Interviewer: The target is an AlpA family phage regulatory protein from Pseudomonadota.

Target sequence: MTEHELRAQLLERYGPVLGGGELRKVLGFSTAGAFRQATLRGTVPVPTFTVPNRRGRFALTQEVARWLYERRRTAIVPA

Starting antibody Fv, numbered sequentially along each chain: VH: QVQLQQSGAELVRPGTSVKVSCKASGYITPTDEIEWIKQRPGQGLEWIGVILMHLSLTNYNEKFRVKATLTADKSSSTAYMQLSSLTSDDSAVYFCARGQFAYWGQGTLVTVSA VL: DIVMTQAAPSVPVTPGESVSISCRSSKSLLNSYGEIDFFWFLQRPGQSPQVLIYRATNRFSGVPDRFSGSGSGTAFTLRISRVEAEDVGVYYCMQTYESPFTFGSGTRLEIK

Computed backbone of the complex, before any changes:
Amino acid sequence: MTEHELRAQLLERYGPVLGGGELRKVLGFSTAGAFRQATLRGTVPVPTFTVPNRRGRFALTQEVARWLYERRRTAIVPA
Amino acid sequence: QVQLQQSGAELVRPGTSVKVSCKASGYITPTDEIEWIKQRPGQGLEWIGVILMHLSLTNYNEKFRVKATLTADKSSSTAYMQLSSLTSDDSAVYFCARGQFAYWGQGTLVTVSA
Amino acid sequence: DIVMTQAAPSVPVTPGESVSISCRSSKSLLNSYGEIDFFWFLQRPGQSPQVLIYRATNRFSGVPDRFSGSGSGTAFTLRISRVEAEDVGVYYCMQTYESPFTFGSGTRLEIK
Repeated sequence: MTEHELRAQLLERYGPVLGGGELRKVLGFSTAGAFRQATLRGTVPVPTFTVPNRRGRFALTQEVARWLYERRRTAIVPA
Repeated sequence: QVQLQQSGAELVRPGTSVKVSCKASGYITPTDEIEWIKQRPGQGLEWIGVILMHLSLTNYNEKFRVKATLTADKSSSTAYMQLSSLTSDDSAVYFCARGQFAYWGQGTLVTVSA
Repeated sequence: DIVMTQAAPSVPVTPGESVSISCRSSKSLLNSYGEIDFFWFLQRPGQSPQVLIYRATNRFSGVPDRFSGSGSGTAFTLRISRVEAEDVGVYYCMQTYESPFTFGSGTRLEIK
């Protein structure tokens, strides 16, 4: 899937901003605890931010799409 | 290591459907995609489409948009392709591939015969 | 759709000699990351395709160094030096620059 197609489909499904449990699941964290620990350690693989009067952390959907695309670009490269 | 094991050969009647499976060994990452490719006997290769396993996001070659439906079961690390309204033109070997086409399944022969 | 053209349907070769297989794309395959979204595959008789070259010039792991890819833009070449009997099969080019991904029609390598 091209980056353009991936971004378009993520935007359609999730809108321009991902947060909370959806962000966690899309990034592949199996539990809320694992995501919380990654947030505290600064190891969440995309930039996150807070929104006034909203709980939890958010990311731009385009940054998640870029991260997914860039990680899979390296899948053919030997370790 | 990555291995792809496809379901066995299918002999089916025109107008029916068939579902081909592709099981990936090892851990499925959020970025794992399964590509599907058609090859008629003695002919070249056609890309059918792709599924991003983790989110079940799909993109199809428009030629196959109505013919093929791609699905995934993350818990079993298995991708599926369903072919509908089968005709003799659907008789082919169908491959799945992973890792930016680096790893290919063994192929599944589908034969549509009256 | 991007058309991938392999003009030669077959190429005969004597074992130990070198051969080149050509492919042209109807559109430049250079992406915004500066990489070329182009592959070479070999399909031996009765087998699945196997990747030889990715990003036009990179040998995949385990592929012998007698296989080399070159080209940029719209013209691509696979060179096989010191051809061996196990190199017999059909060679396909493919682009992943845009959907639908498309293959060339294949070039069969035949031992004389």

Designer: Nothing here is measured; all structures and effects on binding are a model's predictions.

Interviewer: What happens with heavy-chain p.Leu55Ala + light-chain p.Glu35Ala?

Designer: The leucine rests on target Val26 and hydrogen-bonds through its backbone to target Arg13, while the glutamate forms a salt bridge with target Arg73. The variant scores far below the starting design and cannot be placed reliably on the target. Lost hydrophobic bulk, lost charge pairing or both may be responsible.

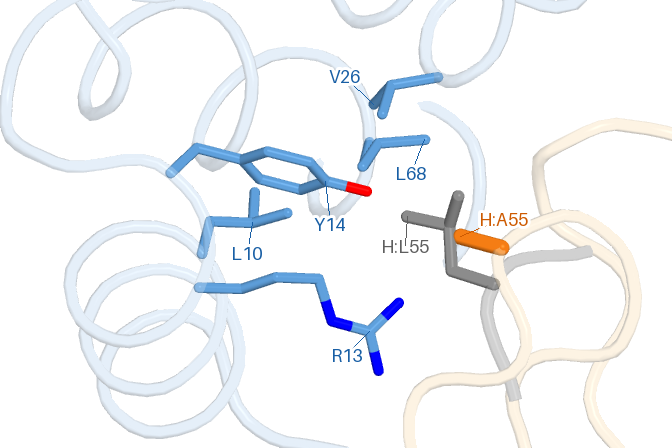
Heavy-chain p.Leu55Ala near target Arg13 and Val26, with the old side chain gray, the new one orange and target residues blue. Throughout, dashed lines are the polar contacts of just the one model drawn; the text goes by what most predictions agree on, which may be fewer bonds.

Interviewer: And heavy-chain p.Thr58Asn + light-chain p.Tyr33Asn?

Designer: The threonine's backbone bonds to target Gln9. The tyrosine hydrogen-bonds to target Glu3 and lies against target Tyr69, Glu70 and Arg73. This scores about level with the start, which remains the running best. The Gln9 bond survives, as backbone bonds can, but light-chain Asn33 only grazes the target, suggesting the tyrosine's contacts contribute little.

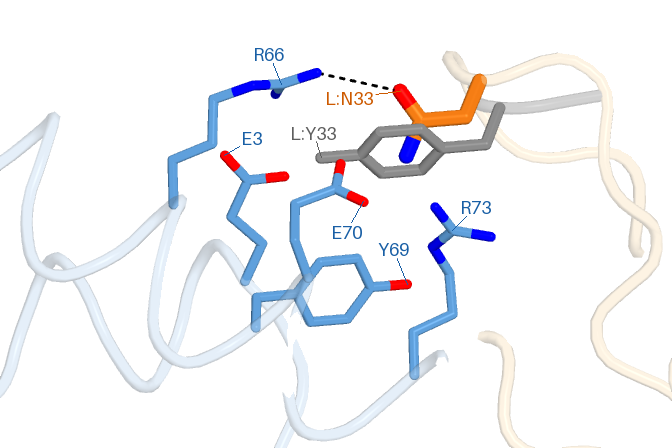
Light-chain p.Tyr33Asn with target Glu3, Tyr69, Glu70 and Arg73.

Interviewer: What about heavy-chain p.Gln100Glu + light-chain p.Phe60Met?

Designer: The glutamine, in CDR-H3, touches target Arg72 and Ile76, and the phenylalanine also meets Ile76. The pair is expected to enhance affinity and becomes the running best. Heavy-chain Glu100 and light-chain Asp37 both gain salt bridges to target Arg73, while the methionine keeps the Ile76 contact. An acid plausibly suits these neighboring arginines, though neither change is isolated.

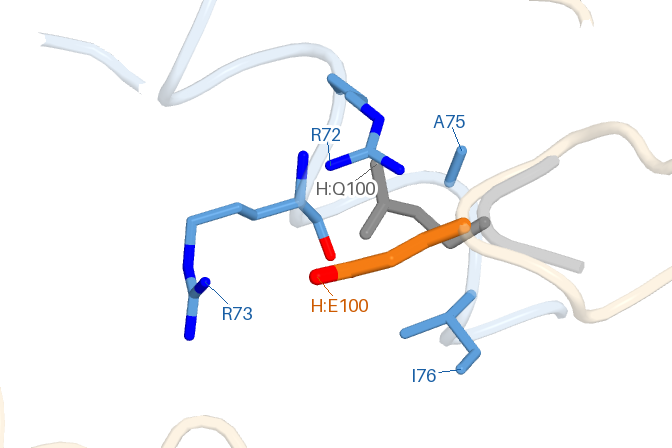
Heavy-chain p.Gln100Glu with target Arg72, Arg73 and Ile76.

Interviewer: How does heavy-chain p.Leu55Asp + p.Phe101Met fare?

Designer: The leucine contacts target Val26 and Arg13; the phenylalanine just brushes target Arg72. The variant scores far below the running best, with no dependable binding arrangement. Putting a charge against a hydrophobic valine is probably costly, although the methionine could also disturb CDR-H3.

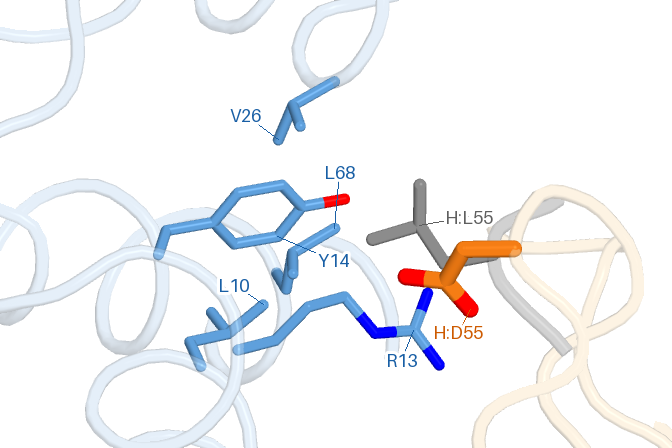
Heavy-chain p.Leu55Asp, overlaid on the earlier design's pose, with target Arg13 and Val26.

Interviewer: Take heavy-chain p.Thr58Leu + light-chain p.Glu35Asp.

Designer: The threonine supplies the backbone bond to target Gln9, and the glutamate pairs with target Arg73. These changes are expected to reduce affinity. Both interactions persist, but heavy-chain Glu33 stops packing against target Met1, and light-chain Phe101 leaves target Thr2. Perhaps the shorter acid keeps its bridge by shifting the fit.

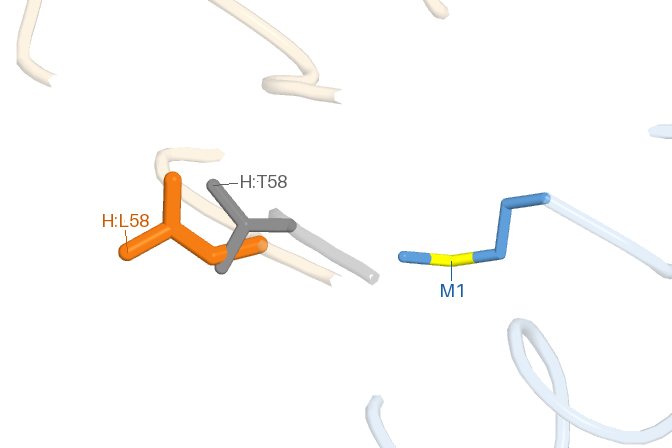
Heavy-chain p.Thr58Leu with target Met1.

Interviewer: What follows from heavy-chain p.Gly99Leu + p.Glu100Gln?

Designer: The glycine skims target Ala75 and Ile76; the glutamate lies against target Arg72 and bridges to Arg73. The result scores below the running best. Leucine adds little contact. Glutamine bonds to the backbone of target Arg72, but the Arg73 bridges from this position and light-chain Asp37 disappear, which supports a role for the negative charge.

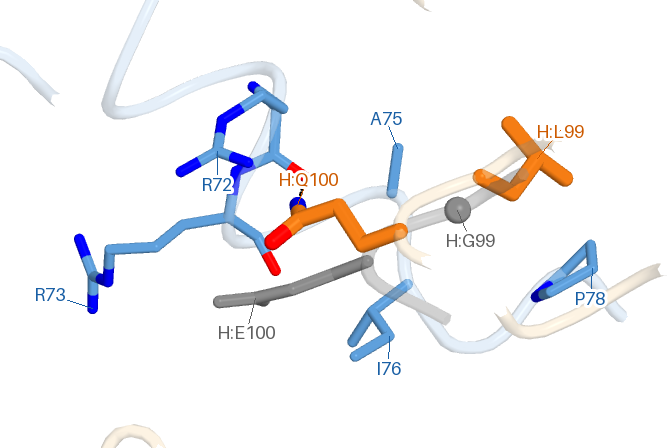
Heavy-chain p.Gly99Leu + p.Glu100Gln with target Arg72, Arg73, Ala75 and Ile76.

Interviewer: And heavy-chain p.Asn59Tyr + light-chain p.Tyr97Thr?

Designer: The asparagine sits against target Met1 and Glu5, while the light-chain tyrosine hardly reaches target Thr2. This is expected to reduce affinity sharply. Heavy-chain Tyr59 keeps only Glu5, and heavy-chain Glu33 loses its hydrogen bond and packing with Met1. The larger ring may displace the target's N-terminus.

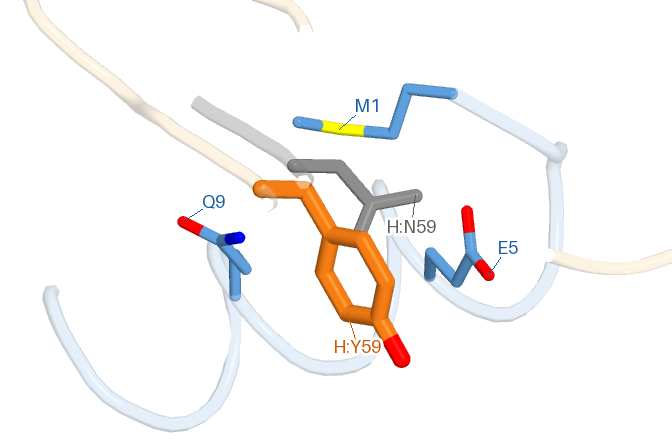
Heavy-chain p.Asn59Tyr with target Met1, Glu5 and Gln9.

Interviewer: What about light-chain p.Tyr33Ser + p.Asp37Phe?

Designer: Here the tyrosine bonds to target Glu3 and Arg66 and touches Tyr69, and the aspartate pairs with target Arg73. The variant scores below the running best. Neither replacement makes much contact, and Arg73 also loses its bridge to heavy-chain Glu100 and its backbone bond to light-chain Arg55. Disruption of that network is a likely cause.

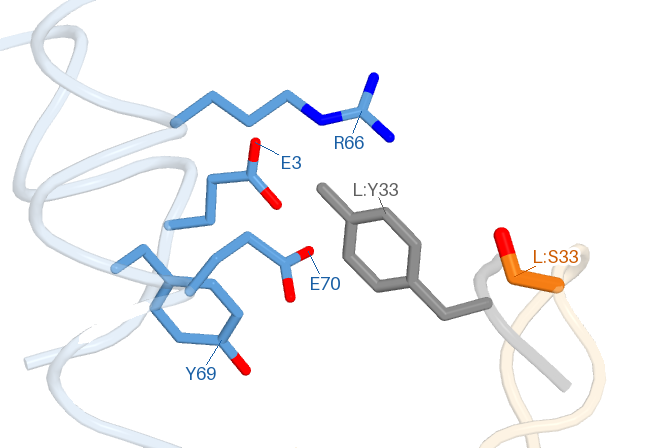
Light-chain p.Tyr33Ser with target Glu3, Arg66 and Tyr69.

Interviewer: Consider heavy-chain p.Asn59Val + light-chain p.Tyr54Arg.

Designer: The asparagine touches target Met1 and Glu5; the framework tyrosine covers target Ile76 and Val77. Together the changes are expected to reduce affinity. Valine preserves its position's contacts, but arginine scarcely meets Ile76, and target Arg73 loses its bridges to heavy-chain Glu100 and light-chain Asp37. Extra positive charge probably suits this basic region poorly.

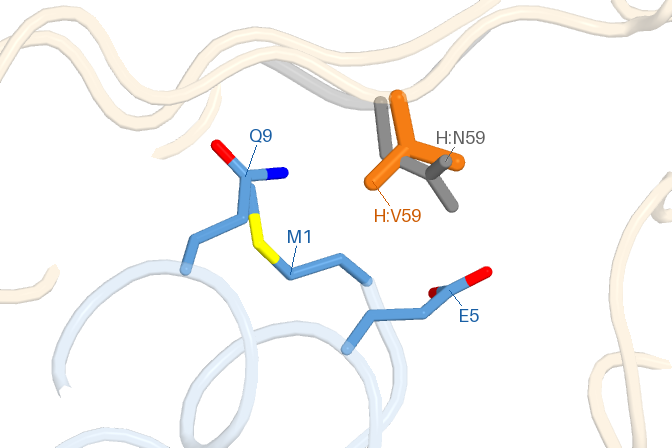
Heavy-chain p.Asn59Val with target Met1, Glu5 and Gln9.

Interviewer: How about heavy-chain p.Glu33Phe + light-chain p.Phe101Trp?

Designer: The glutamate, in CDR-H1, bonds to the backbone of target Met1 and bridges to target Arg72. The CDR-L3 phenylalanine touches target Thr2. This variant scores above the running best and replaces it. Heavy-chain Phe33 lies against Arg72, and light-chain Trp101 covers both Met1 and Thr2. Broader aromatic packing may outweigh the lost polar bonds, though the credit belongs to the pair.

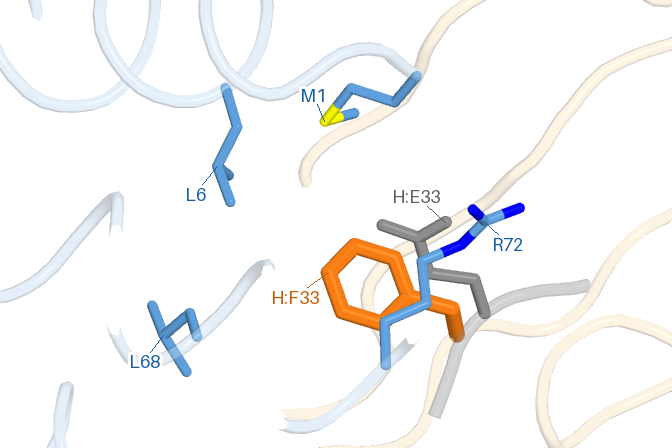
Heavy-chain p.Glu33Phe with target Met1, Leu68 and Arg72.

Interviewer: What comes of heavy-chain p.Thr31Phe + p.Thr58Ile?

Designer: Heavy-chain Thr31 touches target Leu68 and hydrogen-bonds to Arg71; the other threonine has the backbone bond to target Gln9. Predicted affinity is essentially unchanged, so neither change is kept. The Gln9 bond remains, and the ring spreads over target Leu27, Gly28, Trp67, Leu68 and Arg71. Heavy-chain Glu100 loses packing against target Arg73, possibly offsetting that gain.

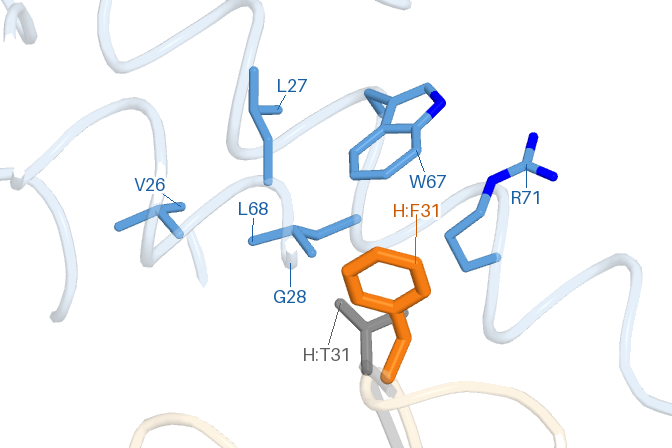
Heavy-chain p.Thr31Phe with target Leu27, Trp67, Leu68 and Arg71.

Interviewer: And heavy-chain p.Leu57Val + light-chain p.Tyr33Phe?

Designer: The leucine reaches target Leu10 and Arg13, and the tyrosine bonds to target Glu3. This scores below the running best. Valine meets target Met1 and Gln9 instead, while phenylalanine, lacking the hydroxyl, lies against target Arg66 and Arg73. Heavy-chain Glu35 also loses a bridge to target Arg72. Since the tyrosine was replaceable earlier, I suspect valine's shorter reach.

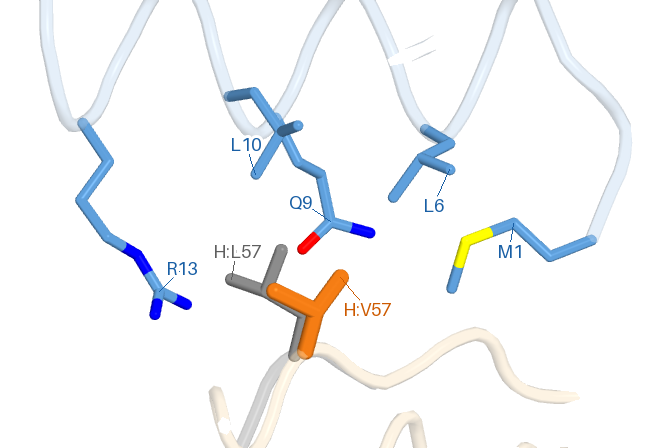
Heavy-chain p.Leu57Val with target Met1, Gln9, Leu10 and Arg13.

Interviewer: What does heavy-chain p.Thr31Val + light-chain p.Arg59Pro do?

Designer: The threonine touches target Leu68 and bonds to Arg71; the light-chain arginine has no lasting target contact. The pair is expected to enhance affinity and is carried forward. Valine nestles against target Trp67, Leu68 and Arg71, although the bridge from heavy-chain Glu35 to target Arg72 goes. Swapping a hydroxyl for a methyl plausibly suits this hydrophobic patch. The proline stays out of steady contact but could contribute through loop shape.

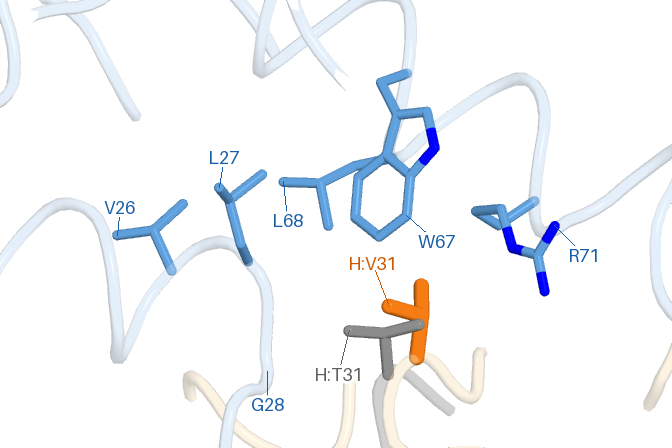
Heavy-chain p.Thr31Val with target Trp67, Leu68 and Arg71.

Interviewer: Take heavy-chain p.Pro30Ile + p.Gly99Thr.

Designer: The proline rests on target Gly28, and the glycine grazes target Arg72 and Ile76. The variant scores below the running best. Threonine reaches target Ala75, and isoleucine takes up target Trp67 and Leu68, while heavy-chain Val31 loses Trp67 and heavy-chain Phe33 loses Leu68. The isoleucine seems to compete with its neighbors for one surface.

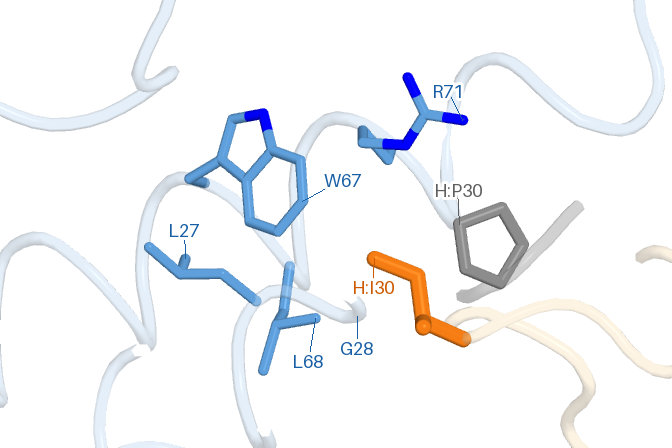
Heavy-chain p.Pro30Ile with target Gly28, Trp67 and Leu68.

Interviewer: What about heavy-chain p.Phe33Gln + light-chain p.Trp101Leu?

Designer: The phenylalanine now lies against target Leu68 and Arg72, and the tryptophan covers target Met1 and Thr2. Replacing them is expected to reduce affinity greatly. Glutamine hydrogen-bonds to Arg72 and the Met1 backbone, but leucine finds no stable contact. New hydrogen bonds apparently cannot compensate for losing both aromatic surfaces.

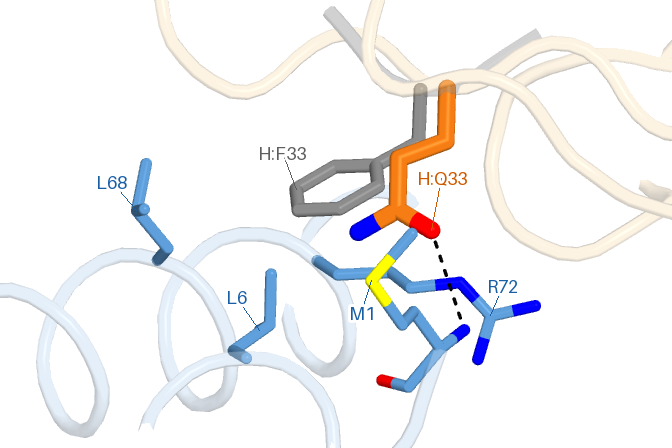
Heavy-chain p.Phe33Gln with target Met1, Leu68 and Arg72.

Interviewer: How does heavy-chain p.Leu55Tyr + p.Leu57Trp fare?

Designer: The first leucine contacts target Val26 and Arg13, the second target Leu10. This scores far below the running best, and no trustworthy placement emerges. The rings may be too bulky for this part of the interface, but there are no contacts to confirm it.

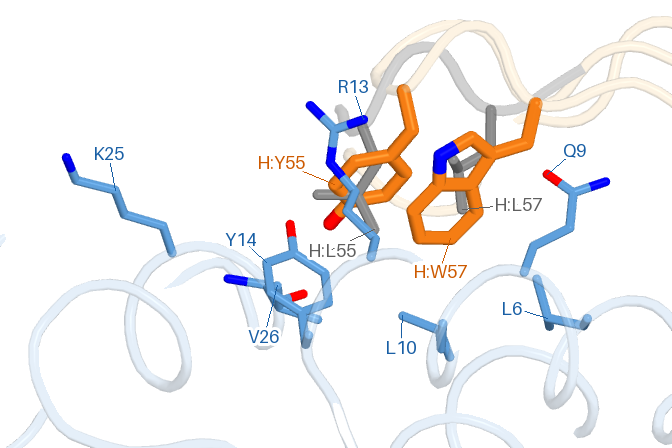
Heavy-chain p.Leu55Tyr + p.Leu57Trp with target Leu10, Arg13 and Val26.

Interviewer: And heavy-chain p.Gly99Leu + light-chain p.Tyr33Pro?

Designer: The glycine lightly brushes target Arg72 and Ile76, and the tyrosine bonds to target Glu3. The variant roughly ties with the running best and is not kept. Leucine touches target Ala75, while proline has no steady partner. Unless the effects cancel, both positions are tolerant, pointing to heavy-chain p.Glu100Gln as the liability when it accompanied this leucine earlier.

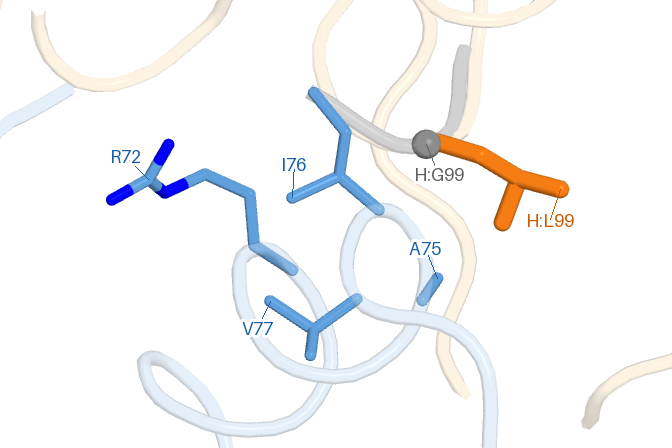
Heavy-chain p.Gly99Leu with target Arg72, Ala75 and Ile76.

Interviewer: What happens with heavy-chain p.Leu55Ile + light-chain p.Glu98Thr?

Designer: The leucine has its packing against target Val26 and backbone bond to target Arg13; the glutamate only skims target Thr2. Expected affinity stays about the same, and the running best stands. Both replacements preserve those contacts, suggesting that a similarly sized aliphatic side chain can do the leucine's job.

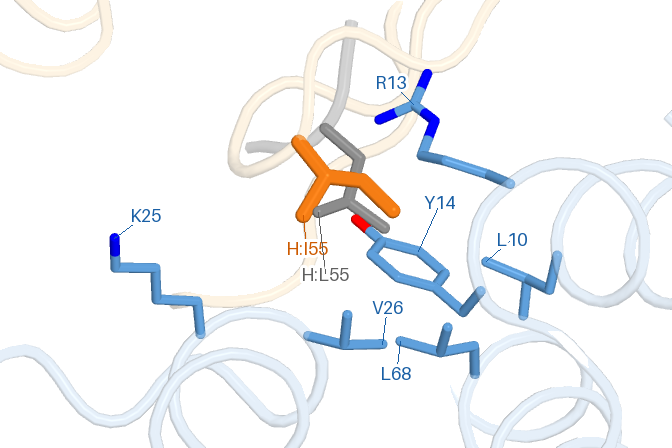
Heavy-chain p.Leu55Ile with target Arg13 and Val26.

Interviewer: Which design comes out best overall?

Designer: The one carrying heavy-chain p.Thr31Val + p.Glu33Phe + p.Gln100Glu and light-chain p.Arg59Pro + p.Phe60Met + p.Phe101Trp. It scores far above the start, with a confidently predicted interface.

Its sequence: VH: QVQLQQSGAELVRPGTSVKVSCKASGYITPVDFIEWIKQRPGQGLEWIGVILMHLSLTNYNEKFRVKATLTADKSSSTAYMQLSSLTSDDSAVYFCARGEFAYWGQGTLVTVSA VL: DIVMTQAAPSVPVTPGESVSISCRSSKSLLNSYGEIDFFWFLQRPGQSPQVLIYRATNPMSGVPDRFSGSGSGTAFTLRISRVEAEDVGVYYCMQTYESPWTFGSGTRLEIK

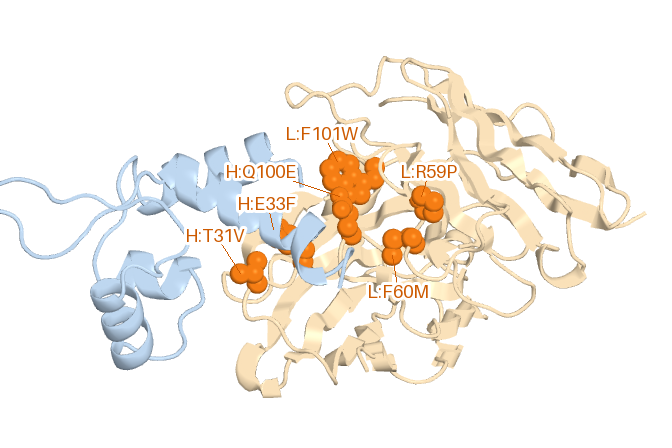
The whole final complex, with the target pale blue, the binder pale orange and side chains that differ from the start as orange spheres.

Interviewer: So what does this target want from a binder?

Designer: The changes came in pairs, so single-position preferences are inferences. The predictions favor acids around target Arg72 and Arg73: heavy-chain Glu100, which bridges to Arg72 in the final design, and light-chain Glu35 and Asp37. They also favor aromatic packing, with heavy-chain Phe33 on target Leu68 and Arg72, and light-chain Trp101 on target Met1 and Thr2.

Elsewhere they favor modest aliphatic side chains: heavy-chain Val31 against target Trp67 and Leu68, leucine or isoleucine at heavy-chain 55 against target Val26, and heavy-chain Leu57 against target Leu10. Heavy-chain 58, which bonds through its backbone, and light-chain 33 look more permissive.

They disfavor tiny, charged or aromatic residues at heavy-chain 55, a large ring at heavy-chain 59, crowding from heavy-chain 30, added positive charge near target Arg73, and giving up the aromatic pair.